# Fitting an antibody Fv to a charged patch on an ANTAR response regulator

How do you grip a surface where acids, bases and greasy side chains lie side by side? A charge must give up some of its water to pair, while lysine and arginine offer both a charged tip and a hydrocarbon stem. That is the problem posed by this site on an ANTAR domain-containing response regulator from an unclassified Mesotoga.

The target sequence, possibly a single domain of the protein: MDNSLNILIAEDEYIVLRGLKETLIGLGHNVIGEAMDGETFVKLALEKDPDLLIVDINLPALSGIEAIERIGKVKLVPSIIVTGYSSEETVKRANSAG

The starting Fv: VH: QVQLQQSRAELARPGASVKMSCKASGYTFTKYNMQWVKQRPGQALEWIGYIMPANGKSKNNQKFKDKATLTADKSSSTAYMQLSSLTSDDSAVYYCARLGANGVYWGQGTTLTVSS VL: DIVLTQSPAILSVTPGDSVSLSCRASQSVLIFLHWYQQRSHESPRLLITYASTLASGIPSRFSGNGSGTDFTLNINSVETEDFGMYFCQQFYDVPFTFGGGTKLEIK

Backbone model:
């Protein structure tokens, strides 16, 4: 049984981004893209076919909320917005979503 | 392959209403919003709005708020646009379009002619 | 509403010329801009997305650049099939507005 999700992640701090990616991969998910700013995040979300978006609320160029809103004007993707919670809590929420 | 097949040309009188369709295939209909665009002869394109097939909600350009009603039928993968209180200014080609992953997919257009 | 202003309105050239078309936005749209070609009686054809990404199947003589408010479509060595209308469209925020167009015509 493959419960693997194609996940797109966005976080403006590289160490946090890398830690989240490694944790998600360790749980059997695919990280199909990563971004450190809102502009790149929206572009990747529209270009790729993610199952789930995980995005920090504070991103350069566009906030996580603004990015999610713009993506939703084009297509439907389930999302988790992070407001400073740990990578571990974020992973729990992603697993609960799917 | 993504395809958007629009209904045939319409001829209508002023004051009437018409409902045109856009049948989608080649993708999951509920994952993408369906856009509608107007183009009068020799003029620029105008964005009308979109319909969200997953929940039936729509967003219209304020200019078309009282003119266009956007709906979708999930079971047939078809989006609809109803234009009401027709005038000669409504004579145009109307396109459906899907924005998304690999750019934009356009229907072939439905020509509406409003004449007395 | 975000207004897109295209210039020039008409561009007369000879096949083989290289040209640039301008699209200016009334506020930043970041990179969220499409360029289309439209021939008479046809649906728009996507040329460029994200301001600079060439769409699938589009010849490499087309290119785009810019971000924010100032965008350029370049056609290197115009071919006879390139004559027609060119539109920009922003997809940063609704309404997803279009520019007024540039007509590329044979001199």
């Amino acid at each position: 049984m493959d419960n693997s999700l194609n996940i797109l992640i966005a976080e403006d701090e590289y160490i946090v981004l890398r830690g989240l990616k490694e944790t998600l991969i360790g749980l059997g998910h695919n990280v199909i893209g990563e971004a450190m700013d809102g502009e790149t995040f929206v572009k990747l979300a529209l270009e790729k076919d993610p199952d789930l978006l995980i995005v920090d609320i504070n991103l350069p160029a566009l906030s996580g909320i603004e990015a999610i809103e713009r993506i939703g004007k084009v297509k439907l993707v389930p999302s988790i917005i992070v407001t400073g919670y740990s990578s571990e809590e974020t992973v729990k929420r992603a697993n609960s979503a799917g | 392959q993504v395809q958007l097949q629009q209904s045939r040309a319409e001829l209508a009188r002023p004051g009437a209403s018409v409902k045109m369709s856009c049948k989608a295939s080649g993708y999951t209909f509920t994952k993408y919003n369906m856009q509608w665009v107007k183009q009068r002869p020799g003029q620029a394109l105008e964005w009308i709005g979109y319909i969200m097939p997953a929940n039936g909600k729509s967003k219209n350009n304020q200019k078309f708020k009282d003119k266009a009603t956007l709906t979708a039928d999930k079971s047939s993968s078809t989006a609809y646009m109803q234009l009401s209180s027709l005038t000669s200014d409504d004579s145009a080609v109307y396109y459906c379009a899907r924005l998304g992953a690999n750019g934009v997919y356009w229907g072939q257009g439905t020509t509406l002619t409003v004449s007395s | 509403d975000i207004v897109l202003t295209q210039s020039p309105a008409i561009l007369s050239v000879t096949p083989g010329d290289s040209v640039s078309l301008s699209c200016r936005a009334s506020q930043s749209v970041l990179i969220f801009l499409h360029w289309y070609q439209q021939r008479s009686h046809e649906s728009p054809r996507l040329l460029i997305t994200y301001a600079s990404t060439l769409a699938s199947g589009i010849p490499s003589r087309f290119s785009g650049n810019g971000s924010g408010t100032d965008f350029t479509l370049n056609i290197n060595s115009v071919e006879t099939e390139d004559f027609g209308m060119y539109f920009c469209q922003q997809f940063y925020d609704v309404p997803f507005t279009f520019g007024g167009g540039t007509k590329l015509e044979i001199k």

However plausible they look, all structures and binding effects here are computed, not measured. Numbering is sequential along each chain, not by an antibody scheme. Binder residues carry VH or VL, and unlabelled residues belong to the target.

At the outset, VH CDR1 lies along the target's stretch from Gly72 to Leu76. VL CDR1 and CDR2 face the helix bearing Glu39, Lys43 and Glu47, while VL CDR3 meets Arg70 and Lys73. Each candidate is built on, and compared with, the best design so far, called the reference.

## VL L30H

A colleague expects VL L30H to bind more poorly than the reference. Do you agree?

Prediction: No, binding is comparable. In CDR1, VL Leu30 rests against Glu39 and Leu62. Histidine keeps both contacts and hydrogen-bonds to Glu39, a gain perhaps cancelled by the cost of shedding water. The reference stays.

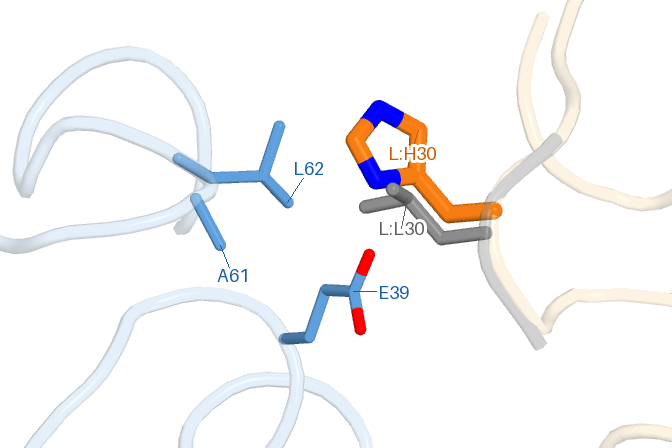
VL L30H near Glu39, Ala61 and Leu62, with the old side chain gray, the new one orange and target residues blue. Each close-up shows one of several predicted models, with close polar atoms joined by dashes; the text counts only contacts that most of the models share.

## VH Y32E

Does VH Y32E make a better predicted binder?

Prediction: No, a worse one. VH Tyr32, in CDR1, lies against Lys75. Glutamate still touches that lysine but forms no salt bridge, and the backbone hydrogen bond from VH Ala101 to Leu46 disappears. A ring probably covers the lysine's stem better. We drop the mutation.

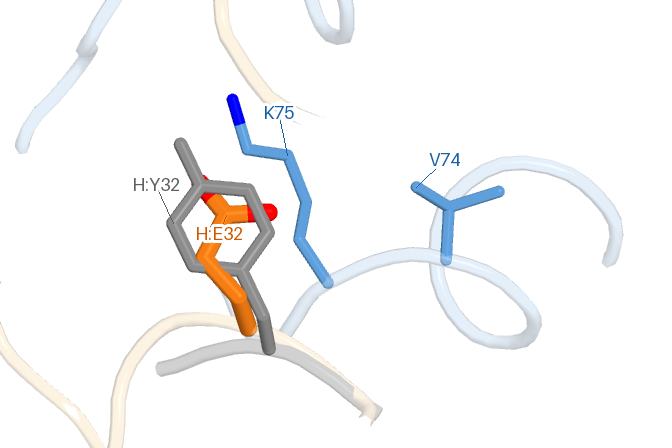
VH Y32E beside Val74 and Lys75.

## VL V94Q

If we introduce VL V94Q, does predicted binding go down?

Prediction: Yes, sharply. VL Val94, in CDR3, nestles against Lys73. With glutamine, the complex cannot be modelled reliably, so the new contacts are unknown. A compact nonpolar group may matter here, and we keep valine.

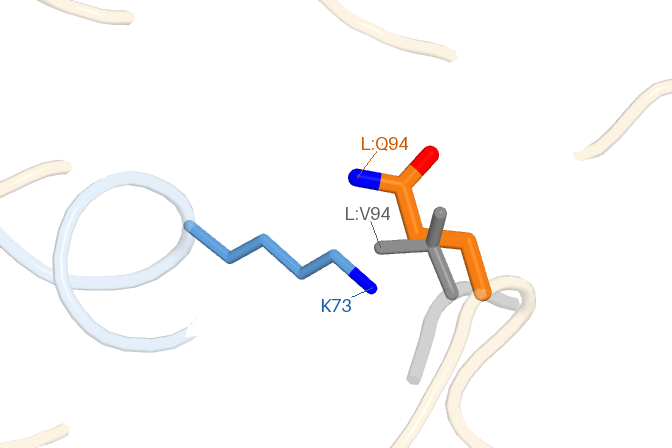
VL V94Q beside Lys73.

## VH K31H + Y32E

Is my colleague right to expect poorer binding from VH K31H + Y32E?

Prediction: Yes, much poorer. Histidine preserves the backbone hydrogen bond of VH Lys31 to Leu76 but loses its salt bridge to Asp49. VH Glu32 leaves Lys75 and only grazes Val74. The pair fares worse than VH Y32E alone, which suggests that the salt bridge matters. Neither mutation is kept.

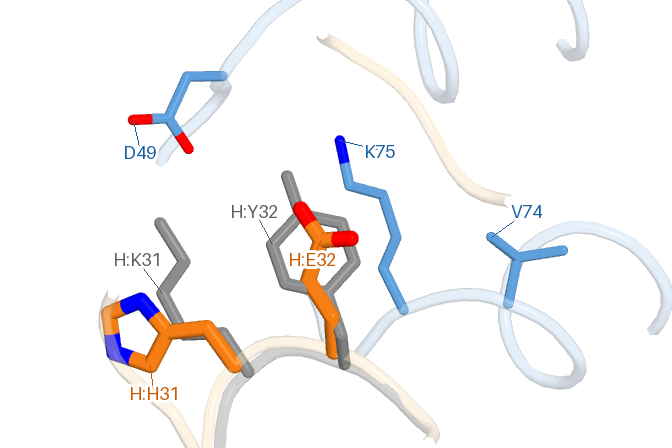
VH K31H + Y32E with Asp49, Val74 and Lys75.

## VH N33Y

Is VH N33Y expected to improve the binder?

Prediction: No, it is far worse. VH Asn33, in CDR1, hydrogen-bonds to the backbone of Gly72, Lys73 and Val74, and sits against Val74. The tyrosine candidate yields no trustworthy arrangement, so we can only infer that a bulky ring disrupts this close polar fit. Asparagine stays.

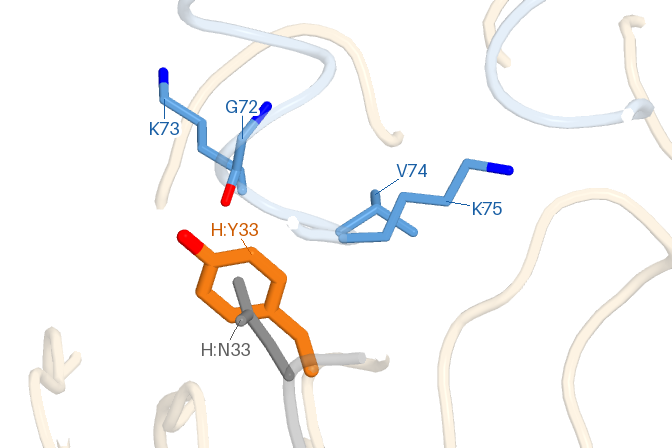
VH N33Y laid onto the earlier design's pose, with Gly72, Lys73, Val74 and Lys75.

## VL Y92H

Suppose we make VL Y92H: does modelled binding fall?

Prediction: Yes, it drops. VL Tyr92, in CDR3, touches Leu62 and Arg70 and hydrogen-bonds to the arginine. Histidine retains the backbone bond and some packing with Arg70, but loses the side-chain bond and Leu62. It seems to offer nothing in exchange, and is set aside.

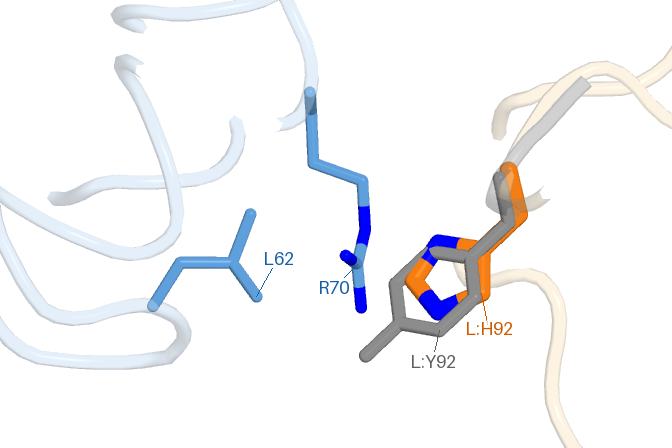
VL Y92H with Leu62 and Arg70.

## VH L99Q

My colleague thinks VH L99Q weakens predicted binding. What is your opinion?

Prediction: No, it binds more strongly. VH Leu99, in CDR3, hardly reaches Val74, whereas the longer glutamine settles against it. VH Ala101 trades its backbone bond with Leu46 for contact with Lys48, while VL Ile31 and VL Tyr50 gain hydrogen bonds to Glu39 and the Glu47 backbone, respectively. The benefit may therefore include a wider resettling of the interface. This candidate becomes the reference.

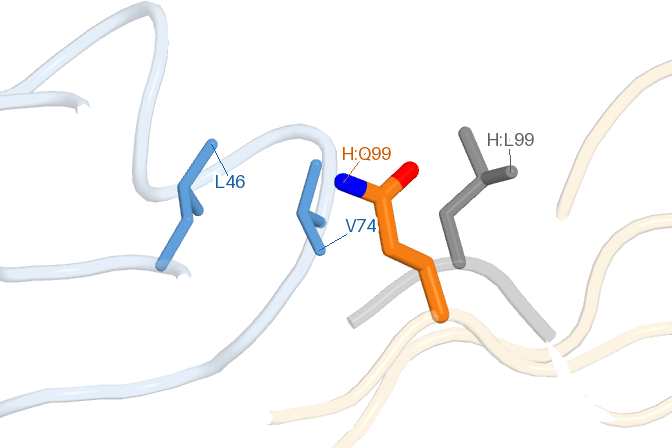
VH L99Q with Leu46 and Val74.

## VL L30H + Y92D

Does VL L30H + Y92D give a better predicted binder?

Prediction: Yes, it does. VL His30 touches Glu39 and Leu62 as leucine did. VL Asp92 replaces tyrosine's hydrogen bonds and packing with a salt bridge to Arg70, whose guanidinium group naturally partners a carboxylate. The recently gained hydrogen bonds from VL Ile31 and VL Tyr50 vanish. Since VL L30H alone changed little earlier, aspartate is the likelier contributor, although this pair cannot prove it. Both mutations enter the reference.

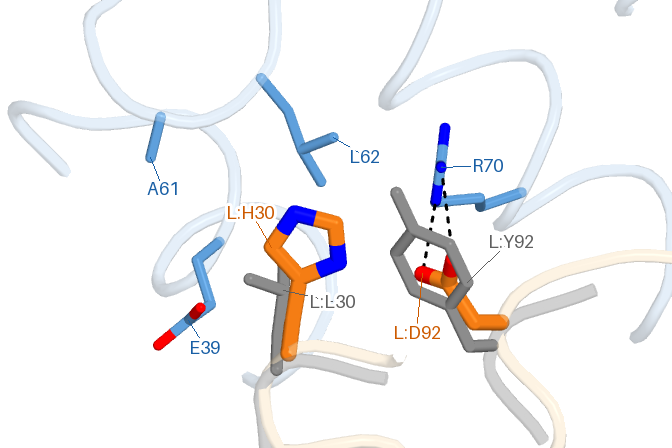
VL L30H + Y92D with Glu39, Ala61, Leu62 and Arg70.

## VH G103N

If we add VH G103N, does computed binding go down?

Prediction: No, it goes up. Neither glycine nor asparagine at this CDR3 position holds a lasting contact with the target. Elsewhere, VH Ala101 gains Glu47, and VL Tyr50 takes over Leu46 from VL Phe91. Replacing a flexible glycine might steady the loop, but the contacts do not establish a cause. We carry it into the reference.

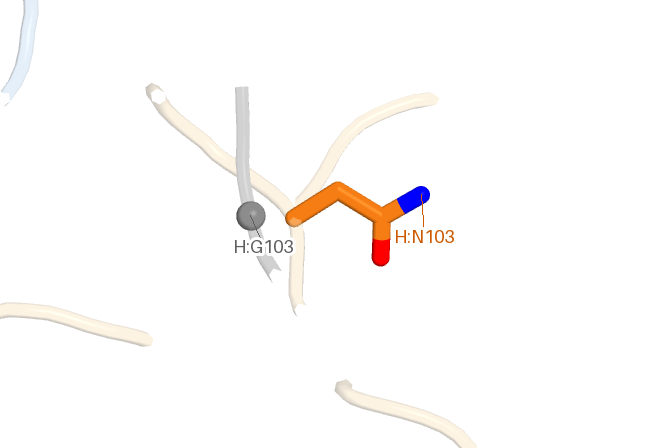
VH G103N, with no target residue close enough to be drawn.

## VH M52Q

A colleague expects VH M52Q to bind more weakly. Is that so?

Prediction: No, binding is comparable. VH Met52, in CDR2, has no persistent target partner. Glutamine reaches the Gly72 backbone with a hydrogen bond, which may be worth little more than the bonds to water it replaces. The reference is unchanged.

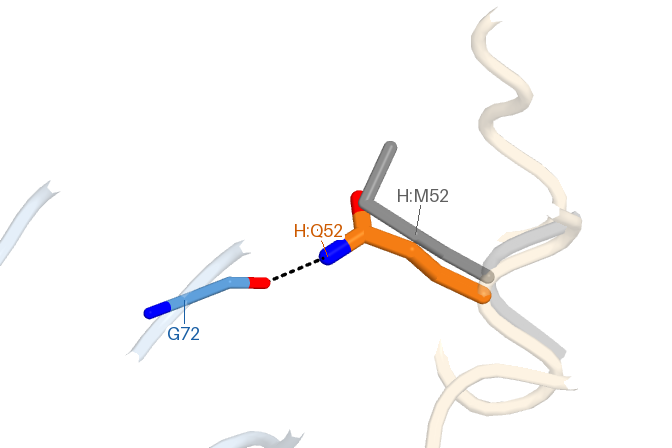
VH M52Q near Gly72.

## VH Y50L

Does VH Y50L improve predicted binding?

Prediction: No, it is about the same. Leucine lies against Lys73, as VH Tyr50 in CDR2 does. VH Asn33 and VH Lys59 also close on that lysine, and VL Asp92 gains a backbone bond to Arg70, but VL Asp93 loses its salt bridge to Lys73. These changes may balance. We retain tyrosine.

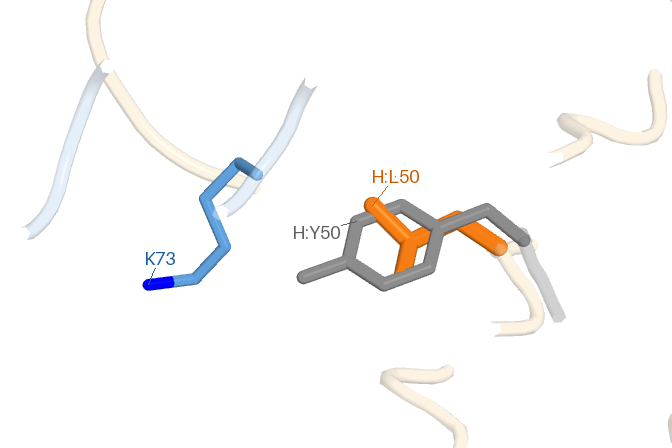
VH Y50L beside Lys73.

## VH Y50L + M52Q

And if we combine VH Y50L + M52Q, does predicted binding drop?

Prediction: No, it holds steady. VH Leu50 keeps the Lys73 contact, while VH Gln52 now merely brushes Gly72. The salt bridge between VL Asp93 and Lys73 is again absent, so it appears dispensable in this setting. Neither mutation goes forward.

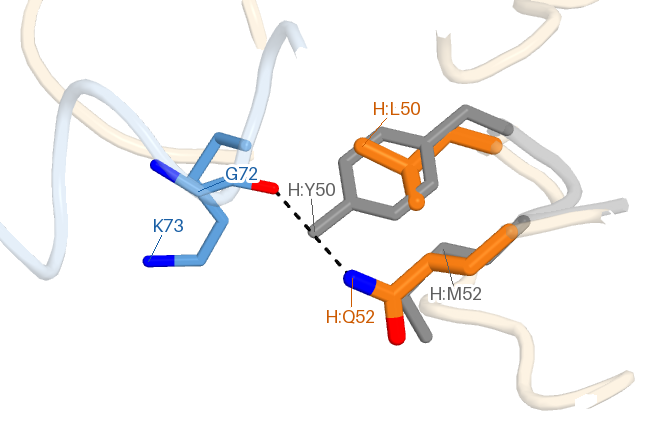
VH Y50L + M52Q with Gly72 and Lys73.

## VL Y50D

Should we share my colleague's expectation that VL Y50D binds more poorly?

Prediction: Yes, far more poorly. VL Tyr50, in CDR2, spreads across Lys43, Leu46 and Glu47. Aspartate exchanges that coverage for a salt bridge to Lys43, which also gains a hydrogen bond from VL Thr53. Those bonds apparently cannot replace the broad ring, and an acid near Glu47 may be unwelcome. The reference stands.

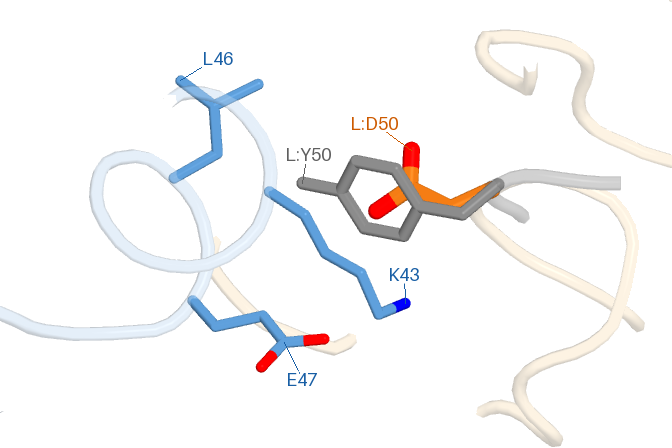
VL Y50D with Lys43, Leu46 and Glu47.

## VH Y50H

Does VH Y50H make a better binder in the model?

Prediction: No, there is little difference. Histidine preserves tyrosine's packing on Lys73 and adds a hydrogen bond to its backbone, while VL Phe96 loses touch with it. Tyrosine, leucine and histidine all contact this lysine, perhaps explaining their similar showing. We leave the reference alone.

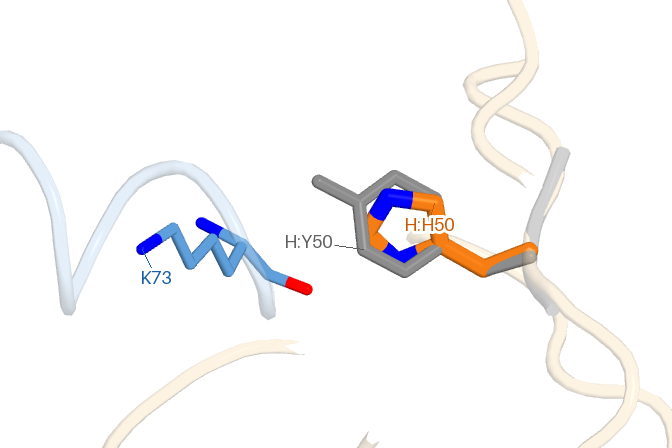
VH Y50H beside Lys73.

## VL D92Q

If we introduce VL D92Q, does predicted binding go down?

Prediction: Yes, steeply. Glutamine touches Arg70 and bonds to it through the backbone, but aspartate's salt bridge is gone. A new hydrogen bond from VL His30 to Glu39 does not compensate. This single mutation supports the inference that negative charge here is valuable, so aspartate remains.

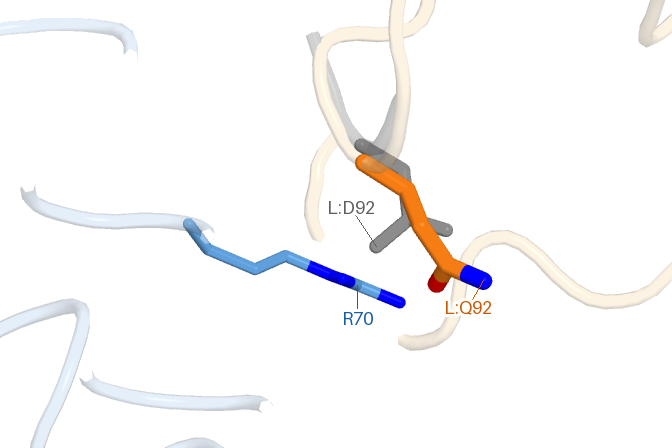
VL D92Q beside Arg70.

## VL F91V + D92S

My colleague expects weaker binding from VL F91V + D92S. Would you?

Prediction: Yes, much weaker. Valine loses the faint contact of VL Phe91 with Leu46, and serine replaces the salt bridge to Arg70 with hydrogen bonds. VL Asp93 now pairs with Arg70, without rescuing the candidate, and VL Tyr50 leaves Glu47. The result fits a preference for charge at VL position 92, but either mutation could contribute. Both are discarded.

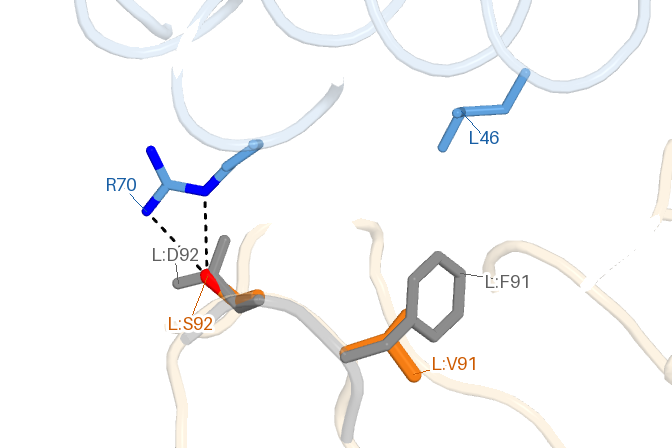
VL F91V + D92S with Leu46 and Arg70.

## VH Y32F + VL F96Q

Does VH Y32F + VL F96Q make a better predicted binder?

Prediction: No, a far worse one. VH Phe32 preserves tyrosine's contact with Lys75, but glutamine abandons the contact of VL Phe96, in CDR3, with Lys73. That lysine gains other partners in VH Asn33, VH Gln35 and VL Asp92, to no avail. The missing VL ring is the natural suspect, though neither mutation is tested alone. We keep the reference.

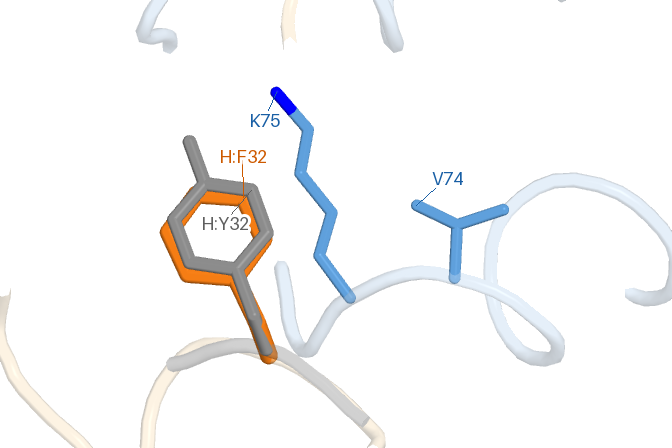
VH Y32F beside Val74 and Lys75.

## What this target wants from a binder

The best design carries VH L99Q + G103N and VL L30H + Y92D. Its interface is modelled with confidence, and it is predicted to bind far better than the start.

Its sequence: VH: QVQLQQSRAELARPGASVKMSCKASGYTFTKYNMQWVKQRPGQALEWIGYIMPANGKSKNNQKFKDKATLTADKSSSTAYMQLSSLTSDDSAVYYCARQGANNVYWGQGTTLTVSS VL: DIVLTQSPAILSVTPGDSVSLSCRASQSVHIFLHWYQQRSHESPRLLITYASTLASGIPSRFSGNGSGTDFTLNINSVETEDFGMYFCQQFDDVPFTFGGGTKLEIK

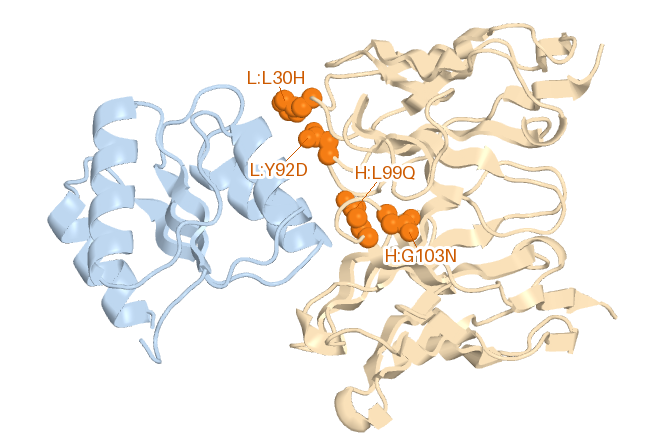
The final complex, with the target pale blue, the binder pale orange and side chains that differ from the start as orange spheres.

The predictions favor charge in particular places: aspartate at VL 92 facing Arg70 and, less directly shown, lysine at VH 31 facing Asp49. Elsewhere they favor coverage, with tyrosine at VL 50 across the helix, tyrosine at VH 32 against Lys75, and valine at VL 94 and probably phenylalanine at VL 96 against Lys73.

They also favor a small polar asparagine at VH 33 along the target backbone, glutamine at VH 99 reaching Val74, and asparagine at VH 103, whose benefit seems indirect. VL 30, VH 50 and VH 52 tolerate the alternatives tried, but extra hydrogen bonds there bring no clear predicted gain.

The predictions argue against bulk at VH 33, glutamine at VL 94, removing the charge from VL 92, and swapping the ring at VH 32 or VL 50 for an acid simply because a lysine lies nearby.